The surface this binder covers is a stretch of beta strands and the loops around them, where exposed isoleucines and valines lie among polar side chains and a cluster of aspartates. It belongs to a lipocalin-like protein from Chitinophaga, and the binder is a helical minibinder of 74 residues.

Target sequence: MKNKYYFLPLLLCLLAIACSKKSTPPEGVEGKWLLIKAEGGISGSEHEITNRQEAIFAHDTFRLVINGLQVRATHYRLETAPGDNTWKLITNDSTITNYITIKPYALVFTDDIVDGMTLTYKRE

Starting binder: SLEDIVKAIYELVDEGPSVEEFARRLAEASGYDEEKIRETAERRLEYGSSPEFVRRVYFSVGKEVLFPVAQAQQ

This is the structural model for those sequences.
């Protein structure tokens, strides 16, 4: 018996399971986020975003991709933090703590450092 | 290249050299203004001096340098 005819029904079941995940992601960090605003940091005031920079949270992995080049990939976890919808982003590649604010369609990174950069992403 | 800059950032953060050496090496790797790197890092180092805090400062500056360099195509 050829396996290909049984692969199709199995694949459809997997797709149905994924589609039936009626997740409302208002608090979820999972997915791809496109950078739309950067403020502060070494360059100073607000900067125009002229390239494609993505933050990607998938499973327990956090990645940064710039123009298709992965510049950072690490394991992550979120810890509670002061503020509405605000978490500490803890990553394995450093001891540095970022604060992230997670909204349904916006993700804001703030470094825990004086005069640091604030990054605003939209969900892709 | 962005890969070389990222590699330099992680090496410098891991080593934790003097702020002068950090600025020189990051500027060499990135082409970003060495004096601006040094001044930014020094300002942040006024708030702490532990090895962990130094690494936090260097990582923060490195990430911020990567941003304008990436936008200028390299």
């Amino acid at each position: 018996m050829k396996n290909k005819y049984y692969f199709l029904p199995l694949l459809l079941c997997l797709l149905a399971i994924a589609c039936s995940k009626k997740s409302t992601p208002p608090e979820g960090v999972e997915g791809k986020w496109l950078l739309i605003k950067a403020e502060g940091g070494i360059s100073g005031s607000e900067h125009e975003i002229t390239n494609r920079q993505e933050a990607i949270f998938a499973h327990d992995t956090f990645r940064l991709v710039i123009n298709g080049l992965q510049v950072r990939a690490t394991h992550y976890r979120l810890e509670t933090a002061p503020g509405d919808n605000t978490w500490k982003l803890i990553t394995n590649d450093s001891t540095i703590t970022n604060y992230i604010t997670i909204k349904p369609y916006a993700l804001v990174f703030t470094d825990d450092i004086v005069d640091g950069m604030t990054l605003t992403y939209k969900r892709e | 290249s962005l890969e070389d800059i990222v590699k330099a950032i992680y090496e410098l953060v891991d080593e934790g050299p003097s702020v002068e050496e950090f600025a020189r090496r990051l500027a060499e790797a990135s082409g970003y203004d060495e004096e601006k790197i040094r001044e930014t890092a020094e300002r942040r180092l006024e708030y702490g001096s532990s090895p962990e805090f130094v690494r936090r400062v260097y990582f923060s500056v490195g990430k911020e340098v990567l941003f304008p360099v990436a936008q200028a195509q390299q």

The binder's helix 4 supplies most of the interface, helix 3 meets the target loops carrying I42 and V114, and helix 1 rests against target L69 and V71. Below, target residues are marked as such, and all others are the binder's. Every structure here is a computer model, and every effect on binding is predicted from those models, not measured. Each mutant is built on the running best and compared with it, beginning with the starting binder.

Q: E3 touches target L69, R44 lies against target I113 and V114, and V65 grazes target I42. Should I worry about combining E3R, R44K and V65F?

A: Yes, binding is predicted to worsen. The binder shifts, with R3 hydrogen-bonding to the backbone of target Q70, K44 moving to target I42, and F65 finding no steady partner. Y32 and K36 lose target I42, and R56 loses its salt bridge to target D112. No single substitution can be blamed.

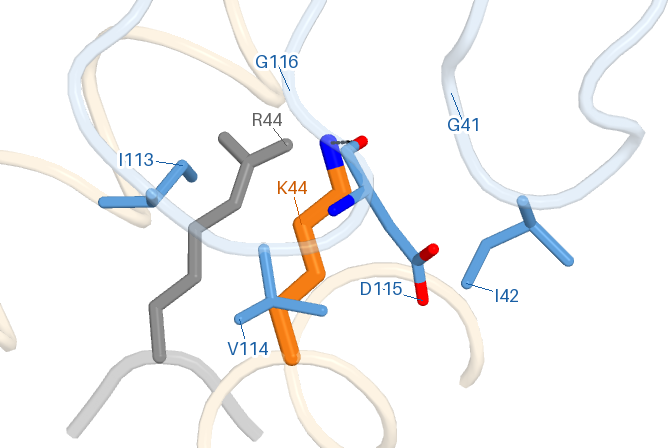
R44K beside target I42, I113, V114 and D115, with the old side chain gray, the new one orange and target residues blue. Only one of the repeated predictions is pictured each time, with dashes for its possible hydrogen bonds; the text follows the consensus of the predictions, so the two can differ.

Q: Y47 rests on target V114. Does Y47D make a better or a worse binder?

A: A worse one, by prediction. D47 has no lasting contact with the target. Beyond the lost ring, a negative charge may be unwelcome near this aspartate-rich target loop.

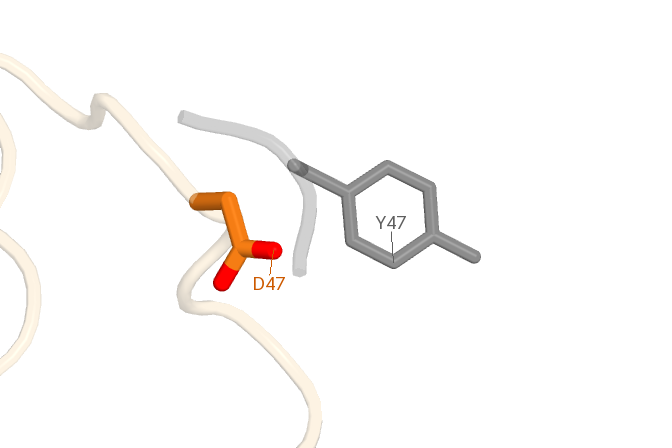
Y47D, with the old binder laid onto the new pose and no target residue near enough to draw.

Q: K36 leans on target I42. Is K36R bad news for binding?

A: No, the predicted news is neutral. R36 keeps that contact and adds a hydrogen bond to the same residue's backbone, apparently to little benefit. The substitution is not kept.

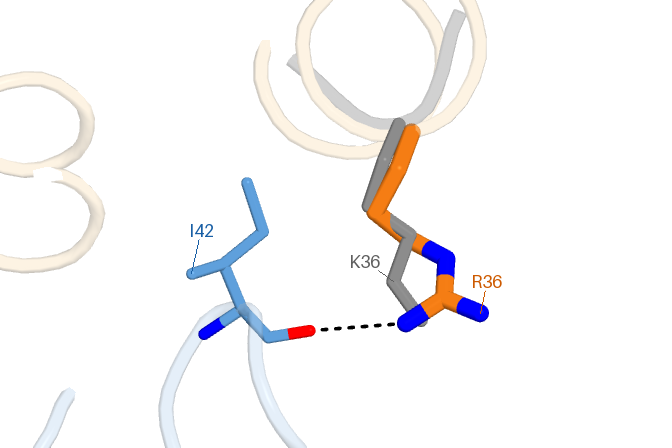
K36R next to target I42.

Q: V65 only brushes target I42. Is V65I cause for concern?

A: No, it seems to leave modelled binding alone. The larger I65 does settle against target I42, but losses elsewhere, including the R56 salt bridge to target D112, may offset that. The starting binder remains the running best.

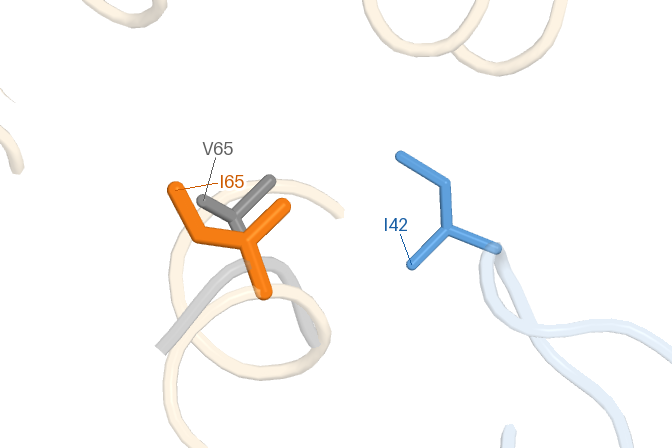
V65I next to target I42.

Q: P68, in helix 4, just reaches target S43. Would you judge the binder better or worse with P68A?

A: Better, as computed, and this becomes the running best. A68 hardly touches target S43 either, but Q71 gains hydrogen bonds to target T50 and Q53, and Y10 to target R72. Proline lacks the backbone NH that a helix uses, so alanine probably lets this turn sit more comfortably.

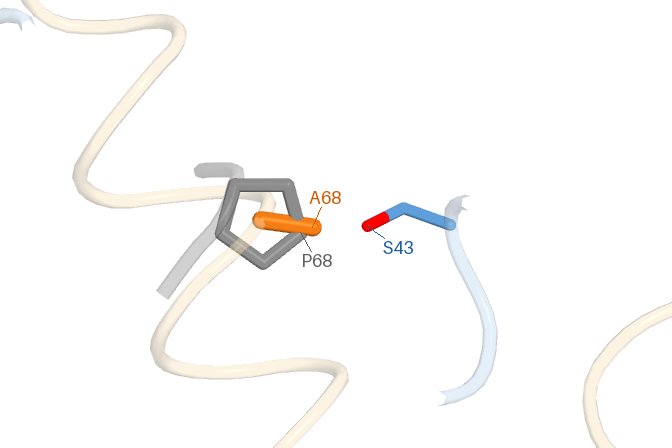
P68A next to target S43.

Q: S1 and E52 have no steady partners, while Q74 touches target T50. Frankly, do S1G, E52K and Q74N hurt?

A: No, predicted binding rises, and all three join the running best. G1 stays free, K52 meets target T95, and N74 only skims target T50. Elsewhere, L2 and V6 settle on target L69 and V71. The credit cannot be divided among the substitutions.

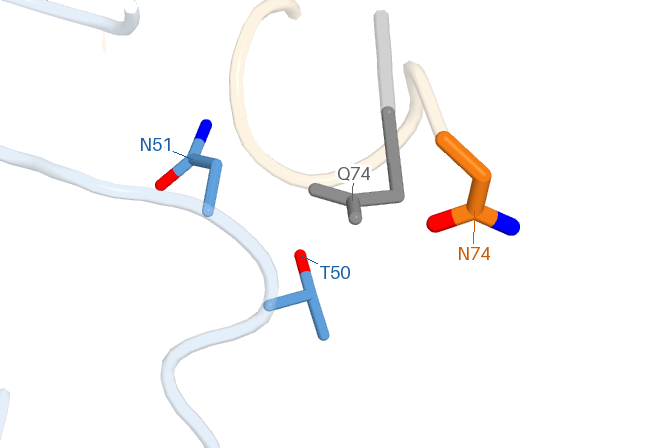
Q74N with target T50 and N51.

Q: R44 hydrogen-bonds to the backbone of target V114 and D115. K63 forms a salt bridge with target D111 but sits near the positive target R72. Should R44K with K63W worry me?

A: No, the pair is expected to enhance binding, and both are carried forward. K44 preserves the arginine's contacts, while W63 lies against target V71 and R72. Trading charge repulsion for broad aromatic packing plausibly outweighs the lost salt bridge, though K63W is not tested alone.

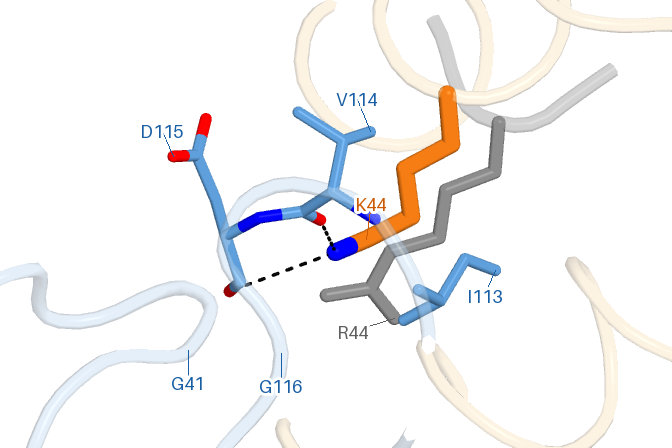
R44K with target G41 and I113 through G116.

Q: I37 grazes target I42, K44 holds the target loop around V114, and A70 sits against target I66. How would you assess I37L, K44W and A70Y together?

A: As a far worse binder, in the prediction. No reliable bound arrangement emerges, so there are no new contacts to read. Large rings at the close-fitting positions 44 and 70 may crowd the interface.

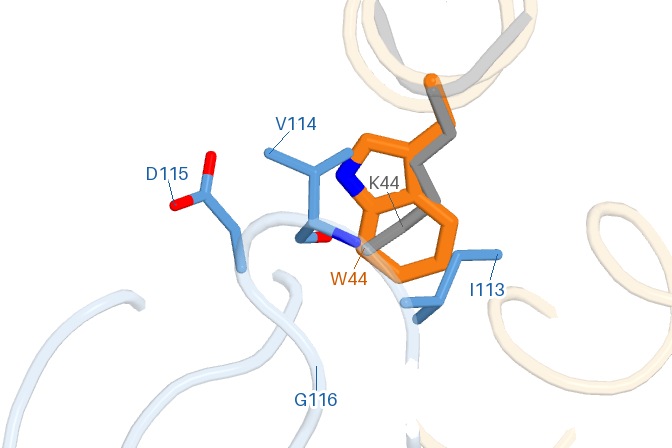
K44W laid onto the earlier design's pose, with target I113 through G116.

Q: V6, in helix 1, touches target V71. Does V6L spell trouble?

A: Yes, computed binding suffers. L6 still touches target V71, while Y10 stops packing against target D93. The longer side chain might nudge helix 1, but the contacts offer no clear explanation.

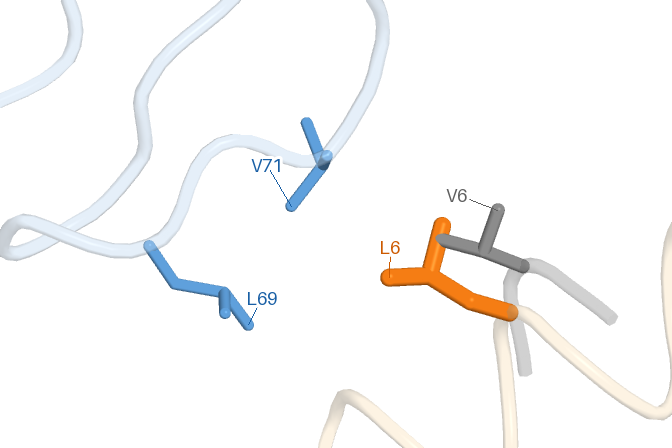
V6L with target L69 and V71.

Q: Y32 touches target I42, and K44 spans target I113, V114 and D115. Need I fear Y32K with K44Q?

A: Yes, binding is predicted to worsen greatly. K32 lets go of the target. Q44 keeps target I113 and a hydrogen bond to the target V114 backbone, but no longer packs against that valine or bonds to target D115. Loosening both loops together is a likely cause.

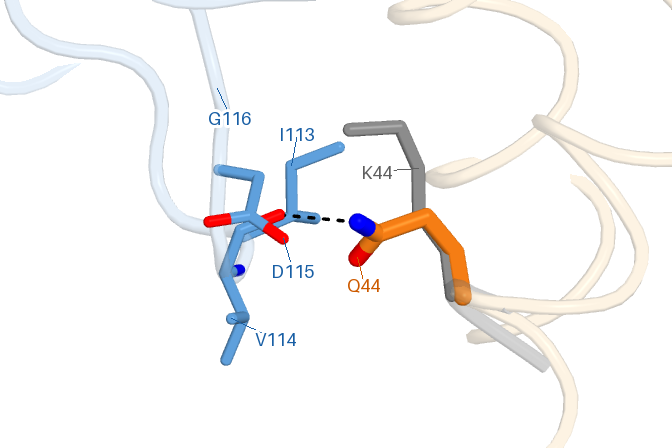
K44Q with target I113 through G116.

Q: R55 skims target I96, R56 contacts target I96 and D112, and Q71 hydrogen-bonds to target E48 and Q53. Do R55V, R56I and Q71I give a better or a worse binder?

A: A much worse one is predicted, and it cannot be placed on the target with confidence. These branched side chains cannot form hydrogen bonds and suit helices less well, either of which could matter.

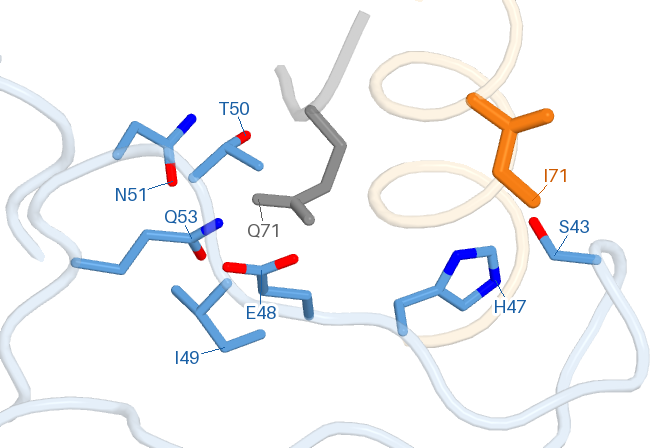
Q71I laid onto the earlier design's pose, with target H47 through N51 and Q53.

Q: F67 nestles among target A38, I49, Q53 and M117, and N74 touches target T50. Honestly, are F67K and N74D bad news?

A: Yes, modelled binding suffers. K67 hydrogen-bonds to target Q53 and reaches target M117 and L119, but gives up target A38 and I49. D74 stays on target T50. A charge probably fits the largely nonpolar site less well than a ring, though D74 may contribute.

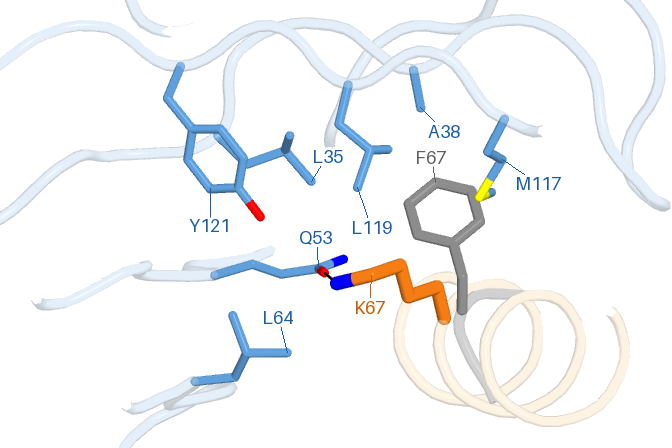
F67K with target L35, A38, Q53, M117 and L119.

Q: W63 covers target V71 and R72, V65 brushes target I42, and F67 fills the site by target A38 and M117. Should I be uneasy about W63F, V65D and F67D?

A: Yes, predicted binding falls sharply. F63 moves to target Q53, D65 has no steady partner, and D67 turns to hydrogen-bond with target T50 and N51. Vacating the nonpolar site is a plausible cause, although the substitutions are not separated.

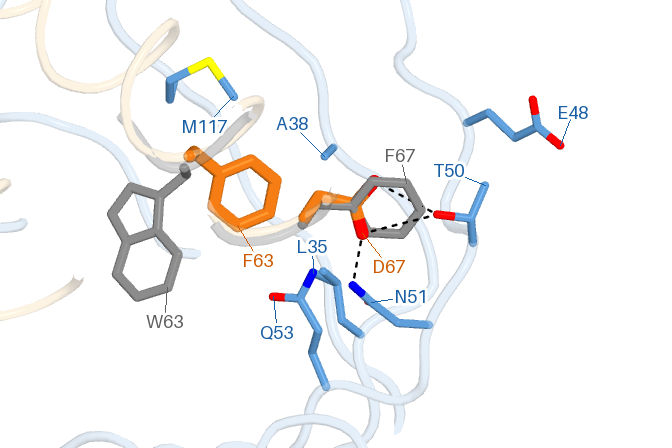
F67D and W63F, with the old binder laid onto the new pose, near target A38, T50, N51, Q53 and M117.

Q: E64 lies against target G41, I42 and M117 and bonds to the target I42 backbone, while Q71 bonds to target E48 and Q53. Is the binder better or worse for E64I and Q71E?

A: Far worse, as modelled. I64 retains the packing without the hydrogen bond, and E71 is left with a backbone hydrogen bond to target T50. The lost polar links seem to outweigh any relief from removing a negative charge near target D111.

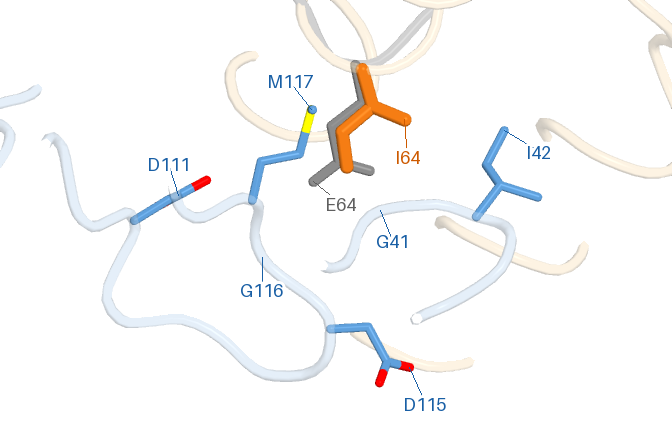
E64I with target G41, I42, D111 and M117.

Q: N74, at the binder's tip, touches target T50. Is going back with N74Q bad for binding?

A: No, it is predicted to be neutral. Q74 reaches target N51 as well, while Y10 loses its hydrogen bond to target R72. Either amide appears to serve, and N74 stays.

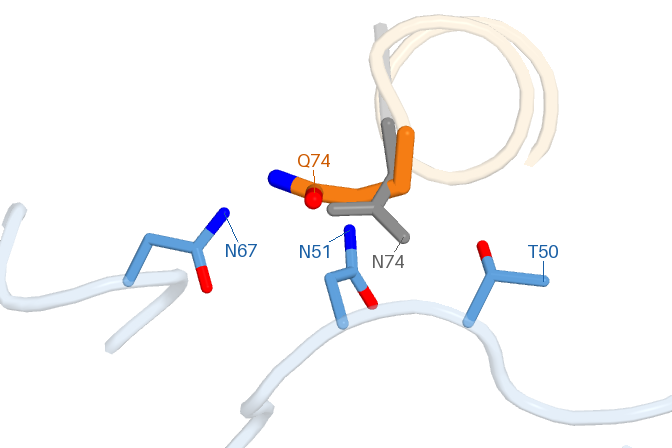
N74Q with target T50, N51 and N67.

Q: Y47 touches target V114, W63 target V71 and R72, and N74 target T50. Should Y47A, W63F and N74Q alarm me?

A: No, computed binding barely moves, so the running best stands. A47 loses its contact, F63 keeps target R72, and Q74 keeps target T50. L66 picks up target I66 and V71, perhaps compensating. This hints that the trouble with Y47D lies more in the aspartate than in the missing ring.

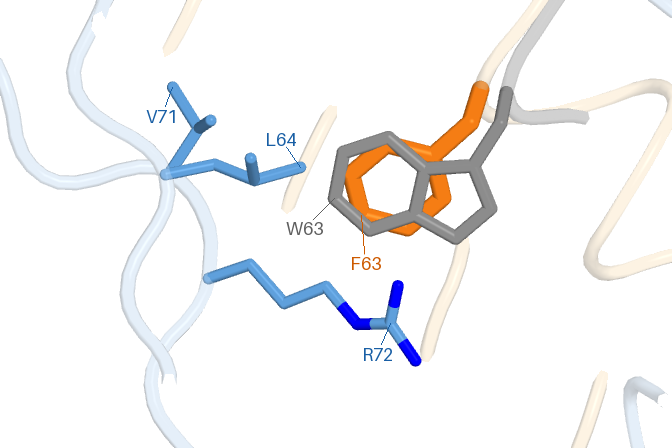
W63F with target L64, V71 and R72.

Q: A70 sits against target I66, and its backbone hydrogen-bonds to target N51. Could you weigh up A70H?

A: It gives a worse binder, by prediction. H70 still touches target I66, and both bonds to and presses on target N51, so the contacts do not explain the drop. The position may simply prefer a small side chain.

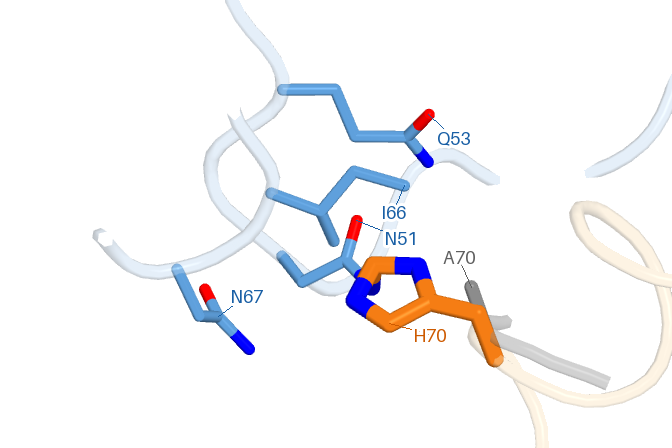
A70H with target N51, Q53, I66 and N67.

Q: K44 bonds to the backbone of target V114 and D115, E64 to that of target I42, and N74 touches target T50. Plainly put, do K44R, E64D and N74Q do harm?

A: No, the prediction is about even, and none is kept. All three positions retain their contacts, probably because each substitution conserves the side chain's chemistry.

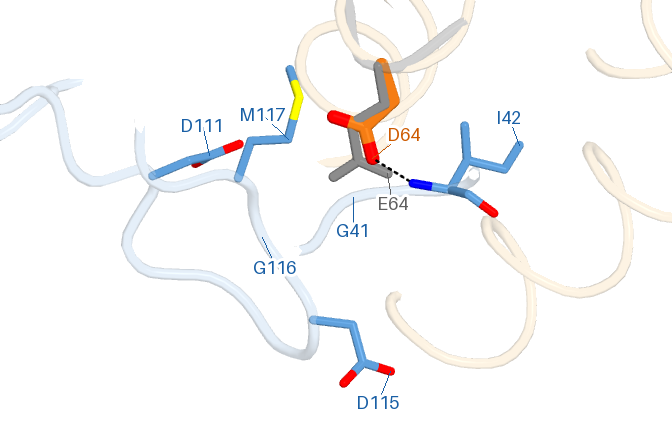
E64D with target G41, I42, D111 and M117.

Q: R43 forms a salt bridge with target D115, W63 covers target V71 and R72, and Q71 bonds to target E48 and Q53. Ought I to worry about R43K, W63A and Q71S?

A: Yes, binding is expected to be far weaker. K43 keeps the salt bridge, but A63 merely grazes target M117, and S71 bonds to target T50 and Q53 while losing target E48. The missing ring is a likely contributor, possibly along with serine's shorter reach.

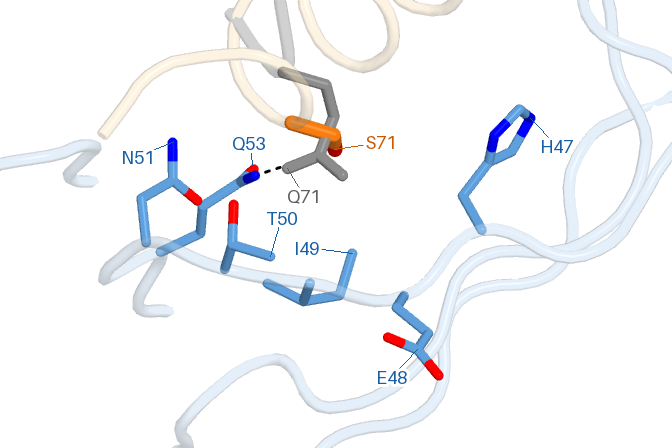
Q71S with target H47 through N51 and Q53.

The best design overall is the mutant that introduces R44K and K63W on top of P68A, S1G, E52K and Q74N. It is predicted to bind far better than the starting binder, and its interface is modelled with confidence.

Final binder: GLEDIVKAIYELVDEGPSVEEFARRLAEASGYDEEKIRETAERKLEYGSSPKFVRRVYFSVGWEVLFAVAQAQN

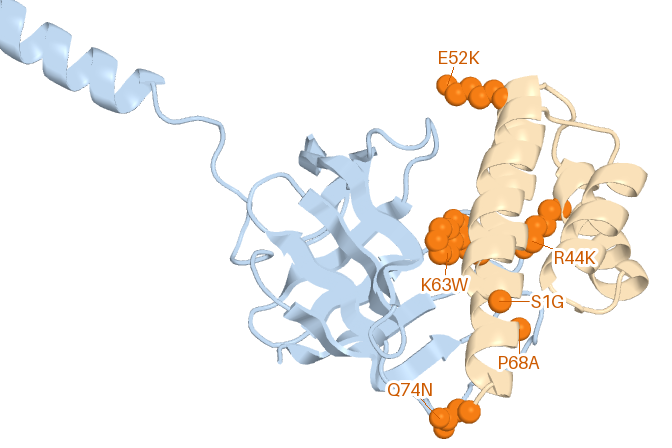
The final complex, with the target pale blue, the binder pale orange and the side chains that differ from the start as orange spheres.

The predictions favor a binder whose helix 4 lays aromatic rings on the target's strands: phenylalanine at 67 among target A38, I49 and M117, and tryptophan at 63 over target V71 and R72, where phenylalanine may also serve. They prefer alanine to proline at 68, the one improvement traced to a single substitution. They also favor a small alanine at 70, and valine over leucine at 6.

Along the target's loops, they favor side chains that hydrogen-bond to the backbone: lysine or arginine at 44 for target V114 and D115, arginine at 56 for target D112, glutamate or aspartate at 64 for target I42, and glutamine at 71 for target E48. Y32 adds packing on target I42. These preferences, like those at 63 and 67, are inferred from combined substitutions.

Conservative changes at 36, 65 and 74 make little predicted difference. The predictions argue against a charge at 67, aspartate at 47, bulky rings at 44 or 70, stripping the ring from 63, and replacing the loop-binding polar residues with nonpolar ones.